# Reading a nanobody interface, mutation by mutation

The starting design is a 118-residue nanobody, modelled against an auto-transporter adhesin head GIN domain-containing protein from Odoribacteraceae, possibly a single domain of it.

Target: MKTILIISLLLLLQVDSKDCLKSADKIILKYAGFDLETIIEITPQHFDVAFTDDCYIKIYEDSIYINKILHLLKELKVQDRDSTFGINTRAKIEIYNAGKVCNIYLDQFTVLINGIEYKNTPELCAEFEKLQAKPLDD

Starting design: QVQLQESGGGLVQAGGSLRLSCAASGYSISTYNVGWYRQAPGKEREFVAAINRRGGTIYADSVKGRFTISRDNAKNTVYLQMNSLKPEDTAVYYCAASRRLAGPSAYWGQGTQVTVSS

This is the structural model for those sequences.
């Protein structure tokens, strides 16, 4: 009984990876394209260098759009695996709140929030795909 | 189209240093991202380091802390300073220029041989 309670309390003391999703005053989406082929794998740490002049950027400061993005992130389900691996990063979300920033990294299938991997969703992918200029039919 | 020529390769003992140069002609290198790649005989070409148009850099894990990429737009040249060289660094080194740092399209140099003896 006490051992189970201690383990549960220790789990509650772990940093919640989604804690930075509680609120935001600004959200920035950065998108390079989920289908983009690259010569190298682009890790989260390399995303900004790799795509500084080569990504679509959208800034949300309106609460309706901010809350839409936060809702999509809160609905994400953890990937059920215990391995750490780099994603081949194609998108980034910067969440600003009270002078602090939370960086979230994505490929088409995976969302990385504070070291925890979540399954991406079609709905969240669509928010990024809207940022591309729609091509005329070829 | 930009043309690239590598130089500075050679034979060096393990623990030694070399500085490779990637000299561009035809176009200003300032409008390109530049990467260094290497290929040992019988192996696939592998990424070494890259520098974007603003001077931001990426390194492969195998060379991080030992190699430094830099650019000198006034000399139309990109450099790879290679320190603490190991026999595993033996390869032909290529520079490549592209409009997108991570894109599949690039203009490639002819390569320069680096040989690290034990």

Numbering runs sequentially along each chain, without an antibody scheme. In CDR2, N52 hydrogen-bonds to the backbone of target V49, R53 and R54 form salt bridges with target D53, and I58 lies against target helix residues H46, V49 and A50. In CDR3, R100 meets target L36 and D54, L101 covers target V49 and A50, and A102 pairs backbones with target I39. Framework residues Y37 and F47 rest on target I39 and I40, respectively.

All structures and binding changes here come from computation, with nothing measured in a lab. Each variant is compared with the baseline, the best design up to that point.

## 1. P104K

How does P104K alter the way the binder recognises the target?

Prediction: Recognition is essentially unchanged.

P104 in CDR3 only grazes target E37 and I39. Lysine settles against E37, and binder R53 gains a salt bridge with target D54. Although lysine's charge complements glutamate, these contacts bring no clear advantage, so the starting design remains the baseline.

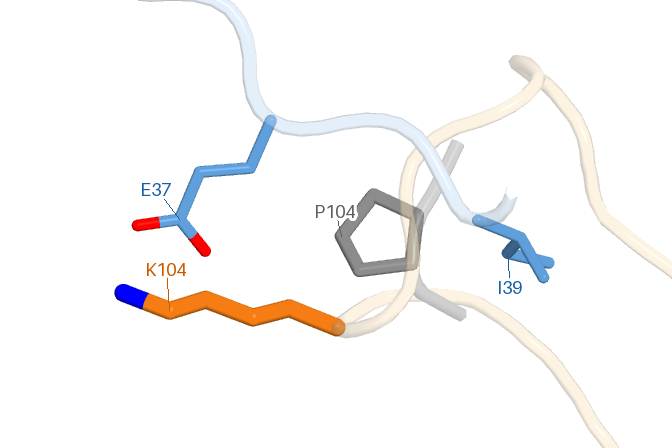
P104K beside target E37 and I39, with the old side chain gray, the new one orange and target residues blue. Each close-up shows one of several predicted models, with close polar atoms joined by dashes; the discussion ignores those that don't recur across predictions.

## 2. A102L

Does A102L leave the binder's predicted affinity intact?

Prediction: No, affinity actually increases.

A102 contacts target T38 and F51. Leucine keeps the backbone hydrogen bond to target I39 but lies against I40 instead, while binder P104 closes onto target E37. The larger nonpolar side chain probably makes better use of this hydrophobic stretch. A102L joins the baseline.

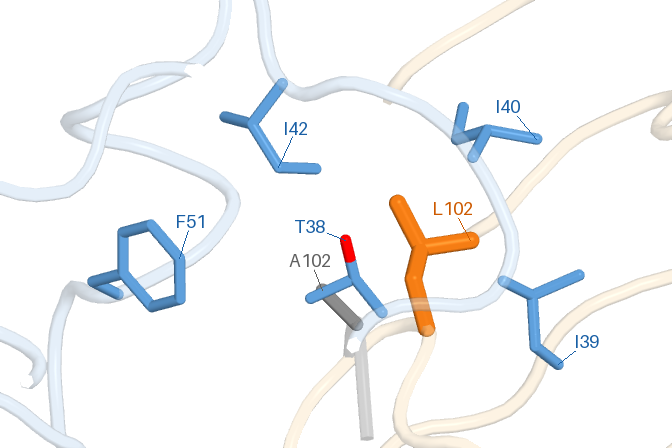
A102L among target T38, I39, I40, I42 and F51.

## 3. T57W/P104N

How is binding affected by T57W/P104N?

Prediction: Very negatively.

In the baseline, T57 in CDR2 brushes target V49 and P104 rests on target E37. The variant cannot be placed reliably, so its contacts are unknown. Tryptophan may be too bulky, or asparagine may loosen CDR3, although lysine earlier replaced this proline without harm. Neither mutation is kept.

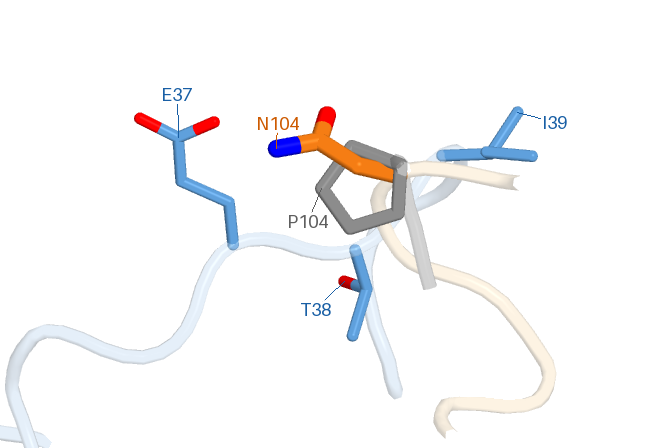
P104N near target E37, T38 and I39, with the variant laid onto the baseline's pose.

## 4. G103S/A106G

How does G103S/A106G alter recognition of the target?

Prediction: Recognition improves.

G103 skims target E37 and I39, and serine skims only I39. Binder position 106 has no lasting contact either way, and binder R53 loses its salt bridge to target D53. The contacts do not explain the gain, though both mutations could change how CDR3 bends. They enter the baseline together.

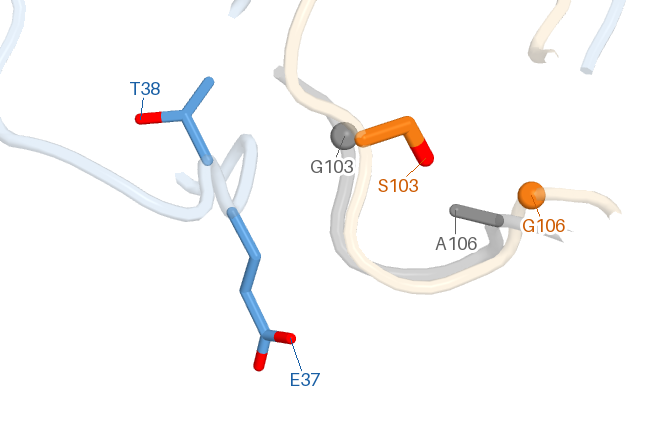
G103S/A106G with target E37 and T38.

## 5. N33L/S103P

Does N33L/S103P leave the modelled affinity intact?

Prediction: No, affinity drops sharply.

In the baseline, N33 in CDR1 hydrogen-bonds to target D54, and S103 lightly touches target I39. No trustworthy pose emerges for the variant. Leucine's side chain cannot make that hydrogen bond, and proline restricts the backbone right beside L102's pairing with the target. Either could be responsible, and both are discarded.

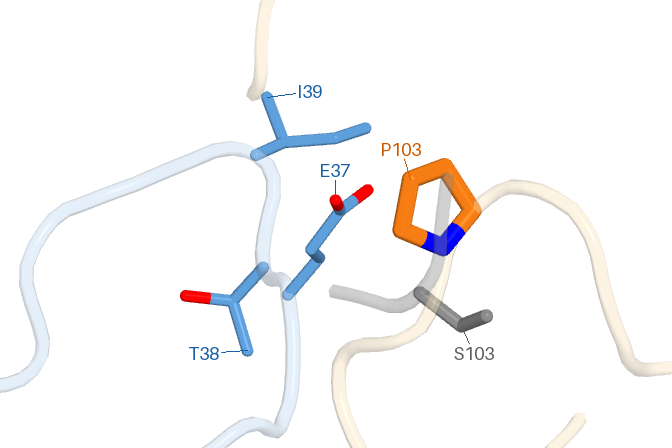
S103P beside target E37, T38 and I39.

## 6. R99M/S103G

What does R99M/S103G do to binding?

Prediction: It weakens it.

R99 in CDR3 lies against target D137 and D138, at the acidic end of the chain. Uncharged methionine leaves them and only grazes target D54. Glycine at 103 regains a faint touch on target E37 alongside I39. Lost charge attraction or a looser loop could each explain the decline. The baseline stands.

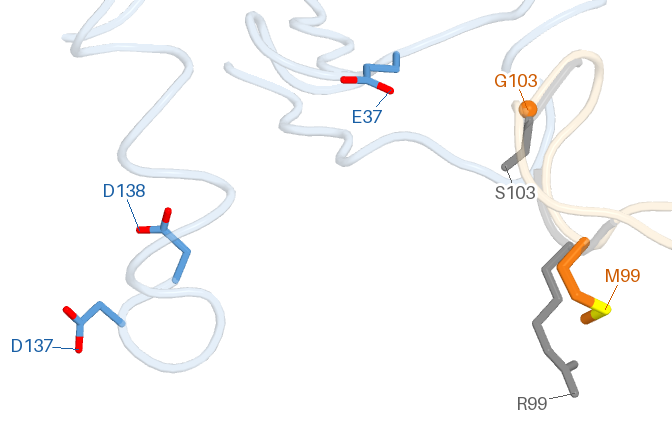
R99M/S103G with target E37, D137 and D138.

## 7. N52D/I58H

How does N52D/I58H change the way the binder recognises the target?

Prediction: Recognition becomes far worse.

Both CDR2 residues face the target helix: N52 bonds to the V49 backbone, and I58 covers H46, V49 and A50. The variant's placement is too uncertain to read. Aspartate lacks asparagine's hydrogen-bond donor and brings negative charge toward an acidic region, while histidine is more polar than isoleucine. Either change may hurt, and neither is retained.

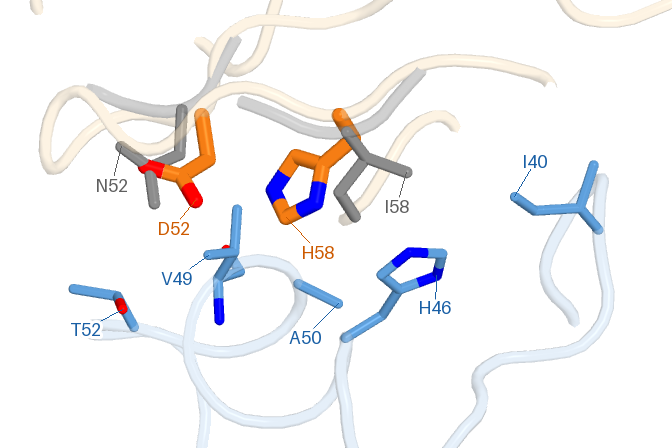
N52D/I58H near target I40, H46, V49, A50 and T52, with the variant laid onto the baseline's pose.

## 8. I29L/R100Y

Is the predicted affinity left intact by I29L/R100Y?

Prediction: No, it rises.

Position 29 in CDR1 makes no persistent contact with either side chain. R100 lies against target L36, D54 and L136. Tyrosine gives up L136, keeps the other two and hydrogen-bonds to the backbone of target E37. A flat ring with a hydroxyl plausibly suits this partly nonpolar, partly polar site, though this variant cannot separate the two mutations. Both join the baseline.

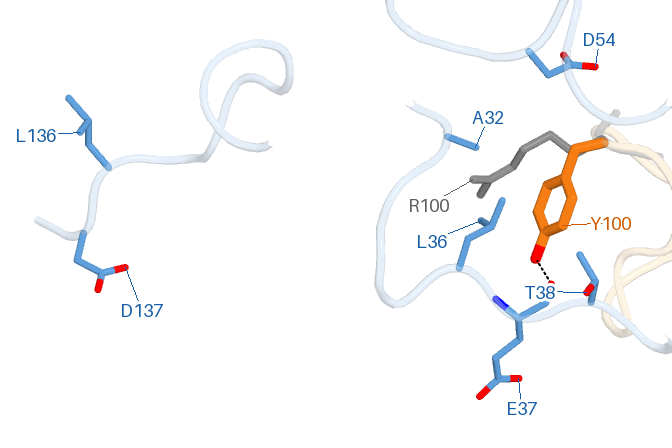
R100Y among target A32, L36, E37, T38, D54, L136 and D137.

## 9. V34M

How is binding affected by V34M?

Prediction: It isn't, really.

Neither valine nor methionine at this CDR1 position engages the target. The neighbouring binder residue N33 picks up a hydrogen bond to target D54, without noticeable benefit. The baseline keeps valine.

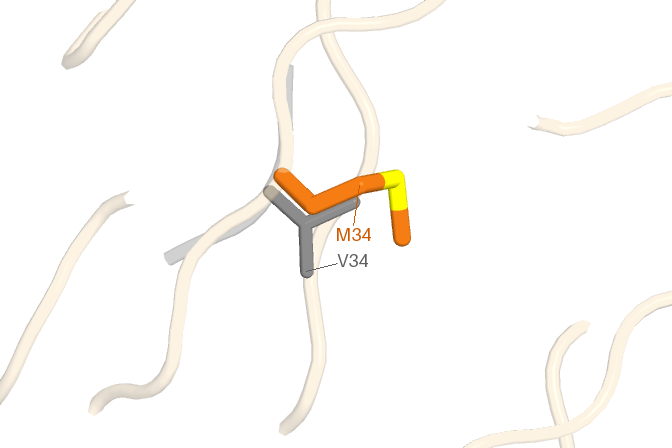
V34M, with no target residue close enough to be drawn.

## 10. S105N

How does S105N alter recognition?

Prediction: Recognition stays about the same.

Position 105 belongs to CDR3, but neither serine nor asparagine holds a contact with the target. Exchanging small polar side chains away from the interface probably leaves little to gain or lose. Serine stays.

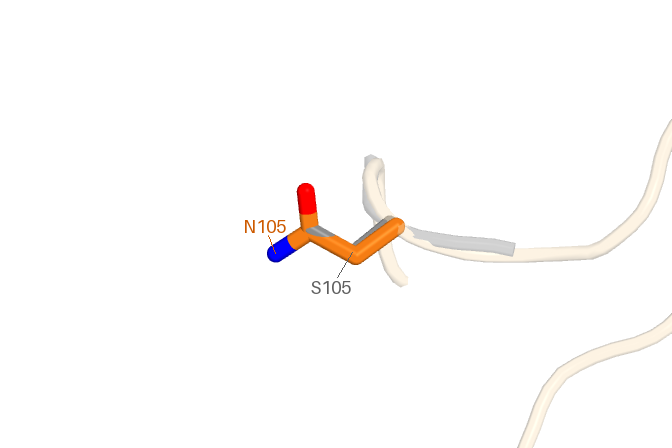
S105N, with no target residue near enough to show.

## 11. R54K/L101A

Does R54K/L101A leave the expected affinity intact?

Prediction: No, affinity falls steeply.

Lysine preserves R54's salt bridge to target D53 and leans on target T52. L101 covers target V49 and A50, whereas alanine reaches only A50, adding a backbone hydrogen bond there. Binder I58, Y100 and L102 gain contacts with target A50, F51 and I42, respectively, yet these do not compensate. Lost hydrophobic cover on the helix is a likely cause, but R54K may contribute. Both are dropped.

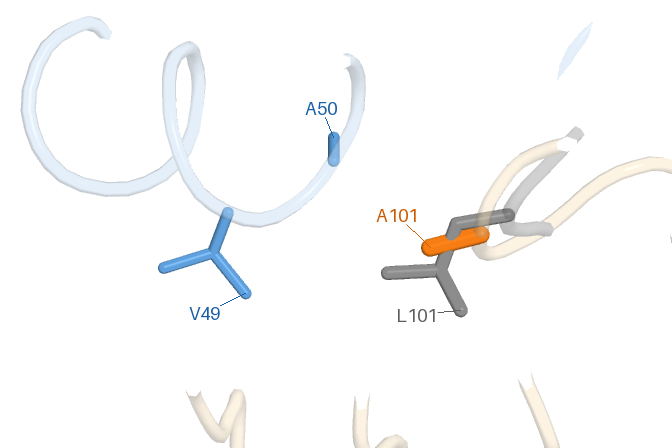
L101A beside target V49 and A50.

## 12. R99L/S103T

What is the effect of R99L/S103T on binding?

Prediction: It is strongly negative.

In this baseline R99 only brushes target D54, as does leucine. S103 skims target E37 and I39, and threonine extends that light touch to L36 and T38. Binder N33 gains a hydrogen bond to target D54, but Y100 loses its bond to the target E37 backbone. Branched threonine may nudge the loop out of place, or arginine's charge may matter at a distance. The baseline is retained.

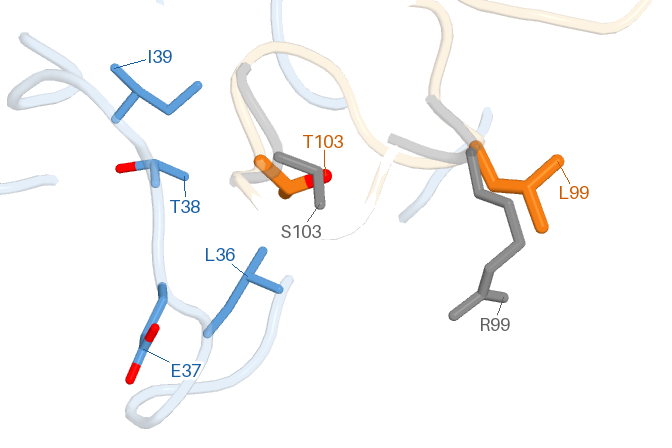
R99L/S103T with target L36, E37, T38 and I39.

## 13. L101W/P104N

How does L101W/P104N alter the binder's recognition of the target?

Prediction: Recognition worsens greatly.

In the baseline, L101 fits against target V49 and A50, and P104 against target E37 and I39. The variant has no dependable pose. Tryptophan may overfill the space beside the helix, but P104N also appears in variant 3, which fares similarly, so bulk cannot be singled out. Neither mutation carries forward.

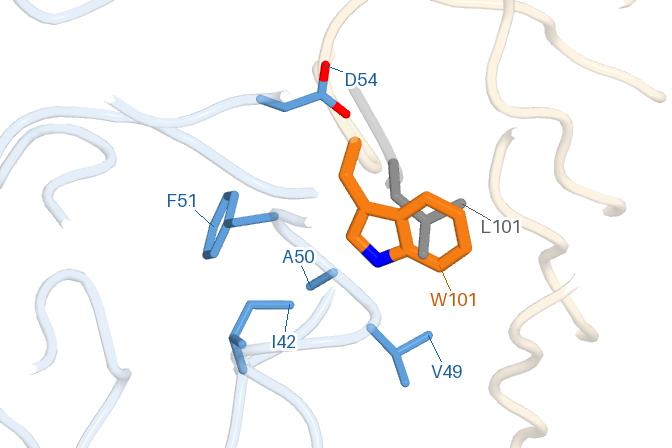
L101W among target I42, V49, A50, F51 and D54.

## 14. T31I/Y100S

Does T31I/Y100S leave the computed affinity intact?

Prediction: No, affinity drops a long way.

Position 31 in CDR1 forms no stable contact before or after. Serine at 100 loses tyrosine's contact with target L36 and its bond to the E37 backbone, merely grazing D54. Binder I58 gains a contact with target A50. Serine seems too short to span the site, although an indirect effect of T31I remains possible. The baseline stands.

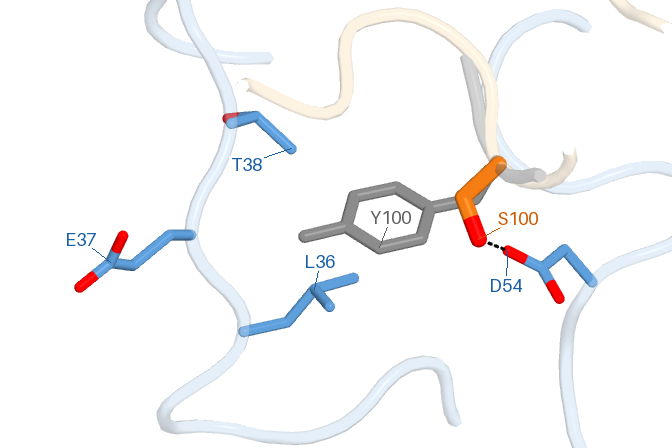
Y100S beside target L36, E37, T38 and D54.

## 15. Y100R

How is binding affected by Y100R?

Prediction: Negatively.

Arginine, like tyrosine, lies against target L36 and D54, but it hydrogen-bonds to the backbones of target A32 and D54 instead of E37. Because L29 remains, this reversal isolates position 100 and supports tyrosine's part in the gain of variant 8. Shape and hydrogen-bond placement appear to matter more here than positive charge. Tyrosine stays.

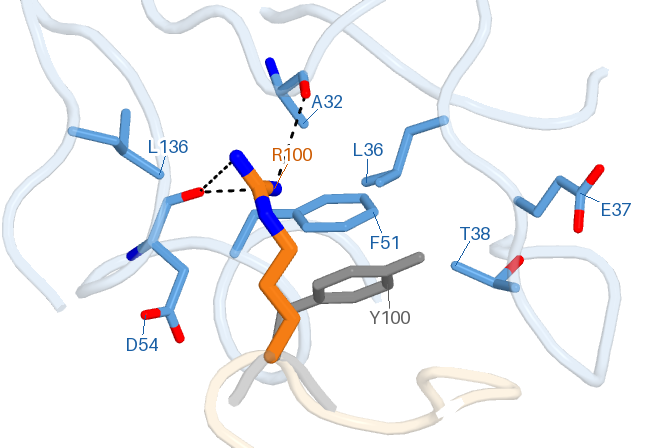
Y100R among target A32, L36, E37, T38, F51, D54 and L136.

## The best design

Variant 8 is best overall, carrying I29L/R100Y/A102L/G103S/A106G. It is predicted to bind far better than the starting design, with a confidently modelled interface.

Final design: QVQLQESGGGLVQAGGSLRLSCAASGYSLSTYNVGWYRQAPGKEREFVAAINRRGGTIYADSVKGRFTISRDNAKNTVYLQMNSLKPEDTAVYYCAASRYLLSPSGYWGQGTQVTVSS

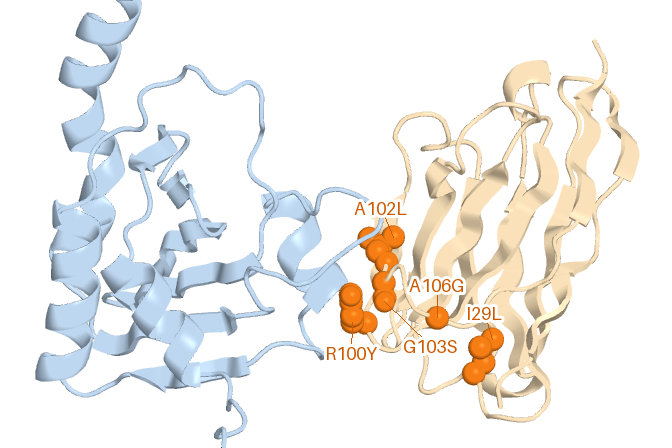
The whole final complex, with the target pale blue, the binder pale orange and side chains that differ from the start as orange spheres.

## What this target wants

The predictions favor hydrophobic cover over the target's I39–I40 loop and V49–A50 helix, with polar contacts alongside. In CDR3, that means tyrosine at 100, spanning target L36 and D54 and bonding to the E37 backbone, and leucine at 102, lying on target I40 while its backbone pairs with I39. Single mutations support both choices. L101 supplies medium-sized nonpolar cover for the helix, and P104 rests on target E37 and I39.

In CDR2, the favored design keeps a hydrogen-bond donor at 52, a nonpolar side chain at 58, and arginines at 53 and 54 facing target D54 and D53, respectively. Framework Y37, F47 and W108 add aromatic cover over target I39 and I40.

The predictions disfavor much smaller side chains at 100 or 101, tryptophan at 57 or 101, proline or threonine at 103, asparagine at 104, nonpolar replacements at 33 or 99, and N52D/I58H. These warnings all come from paired mutations, so individual blame is uncertain. The swaps at 34 and 105, away from the interface, offer no clear predicted benefit.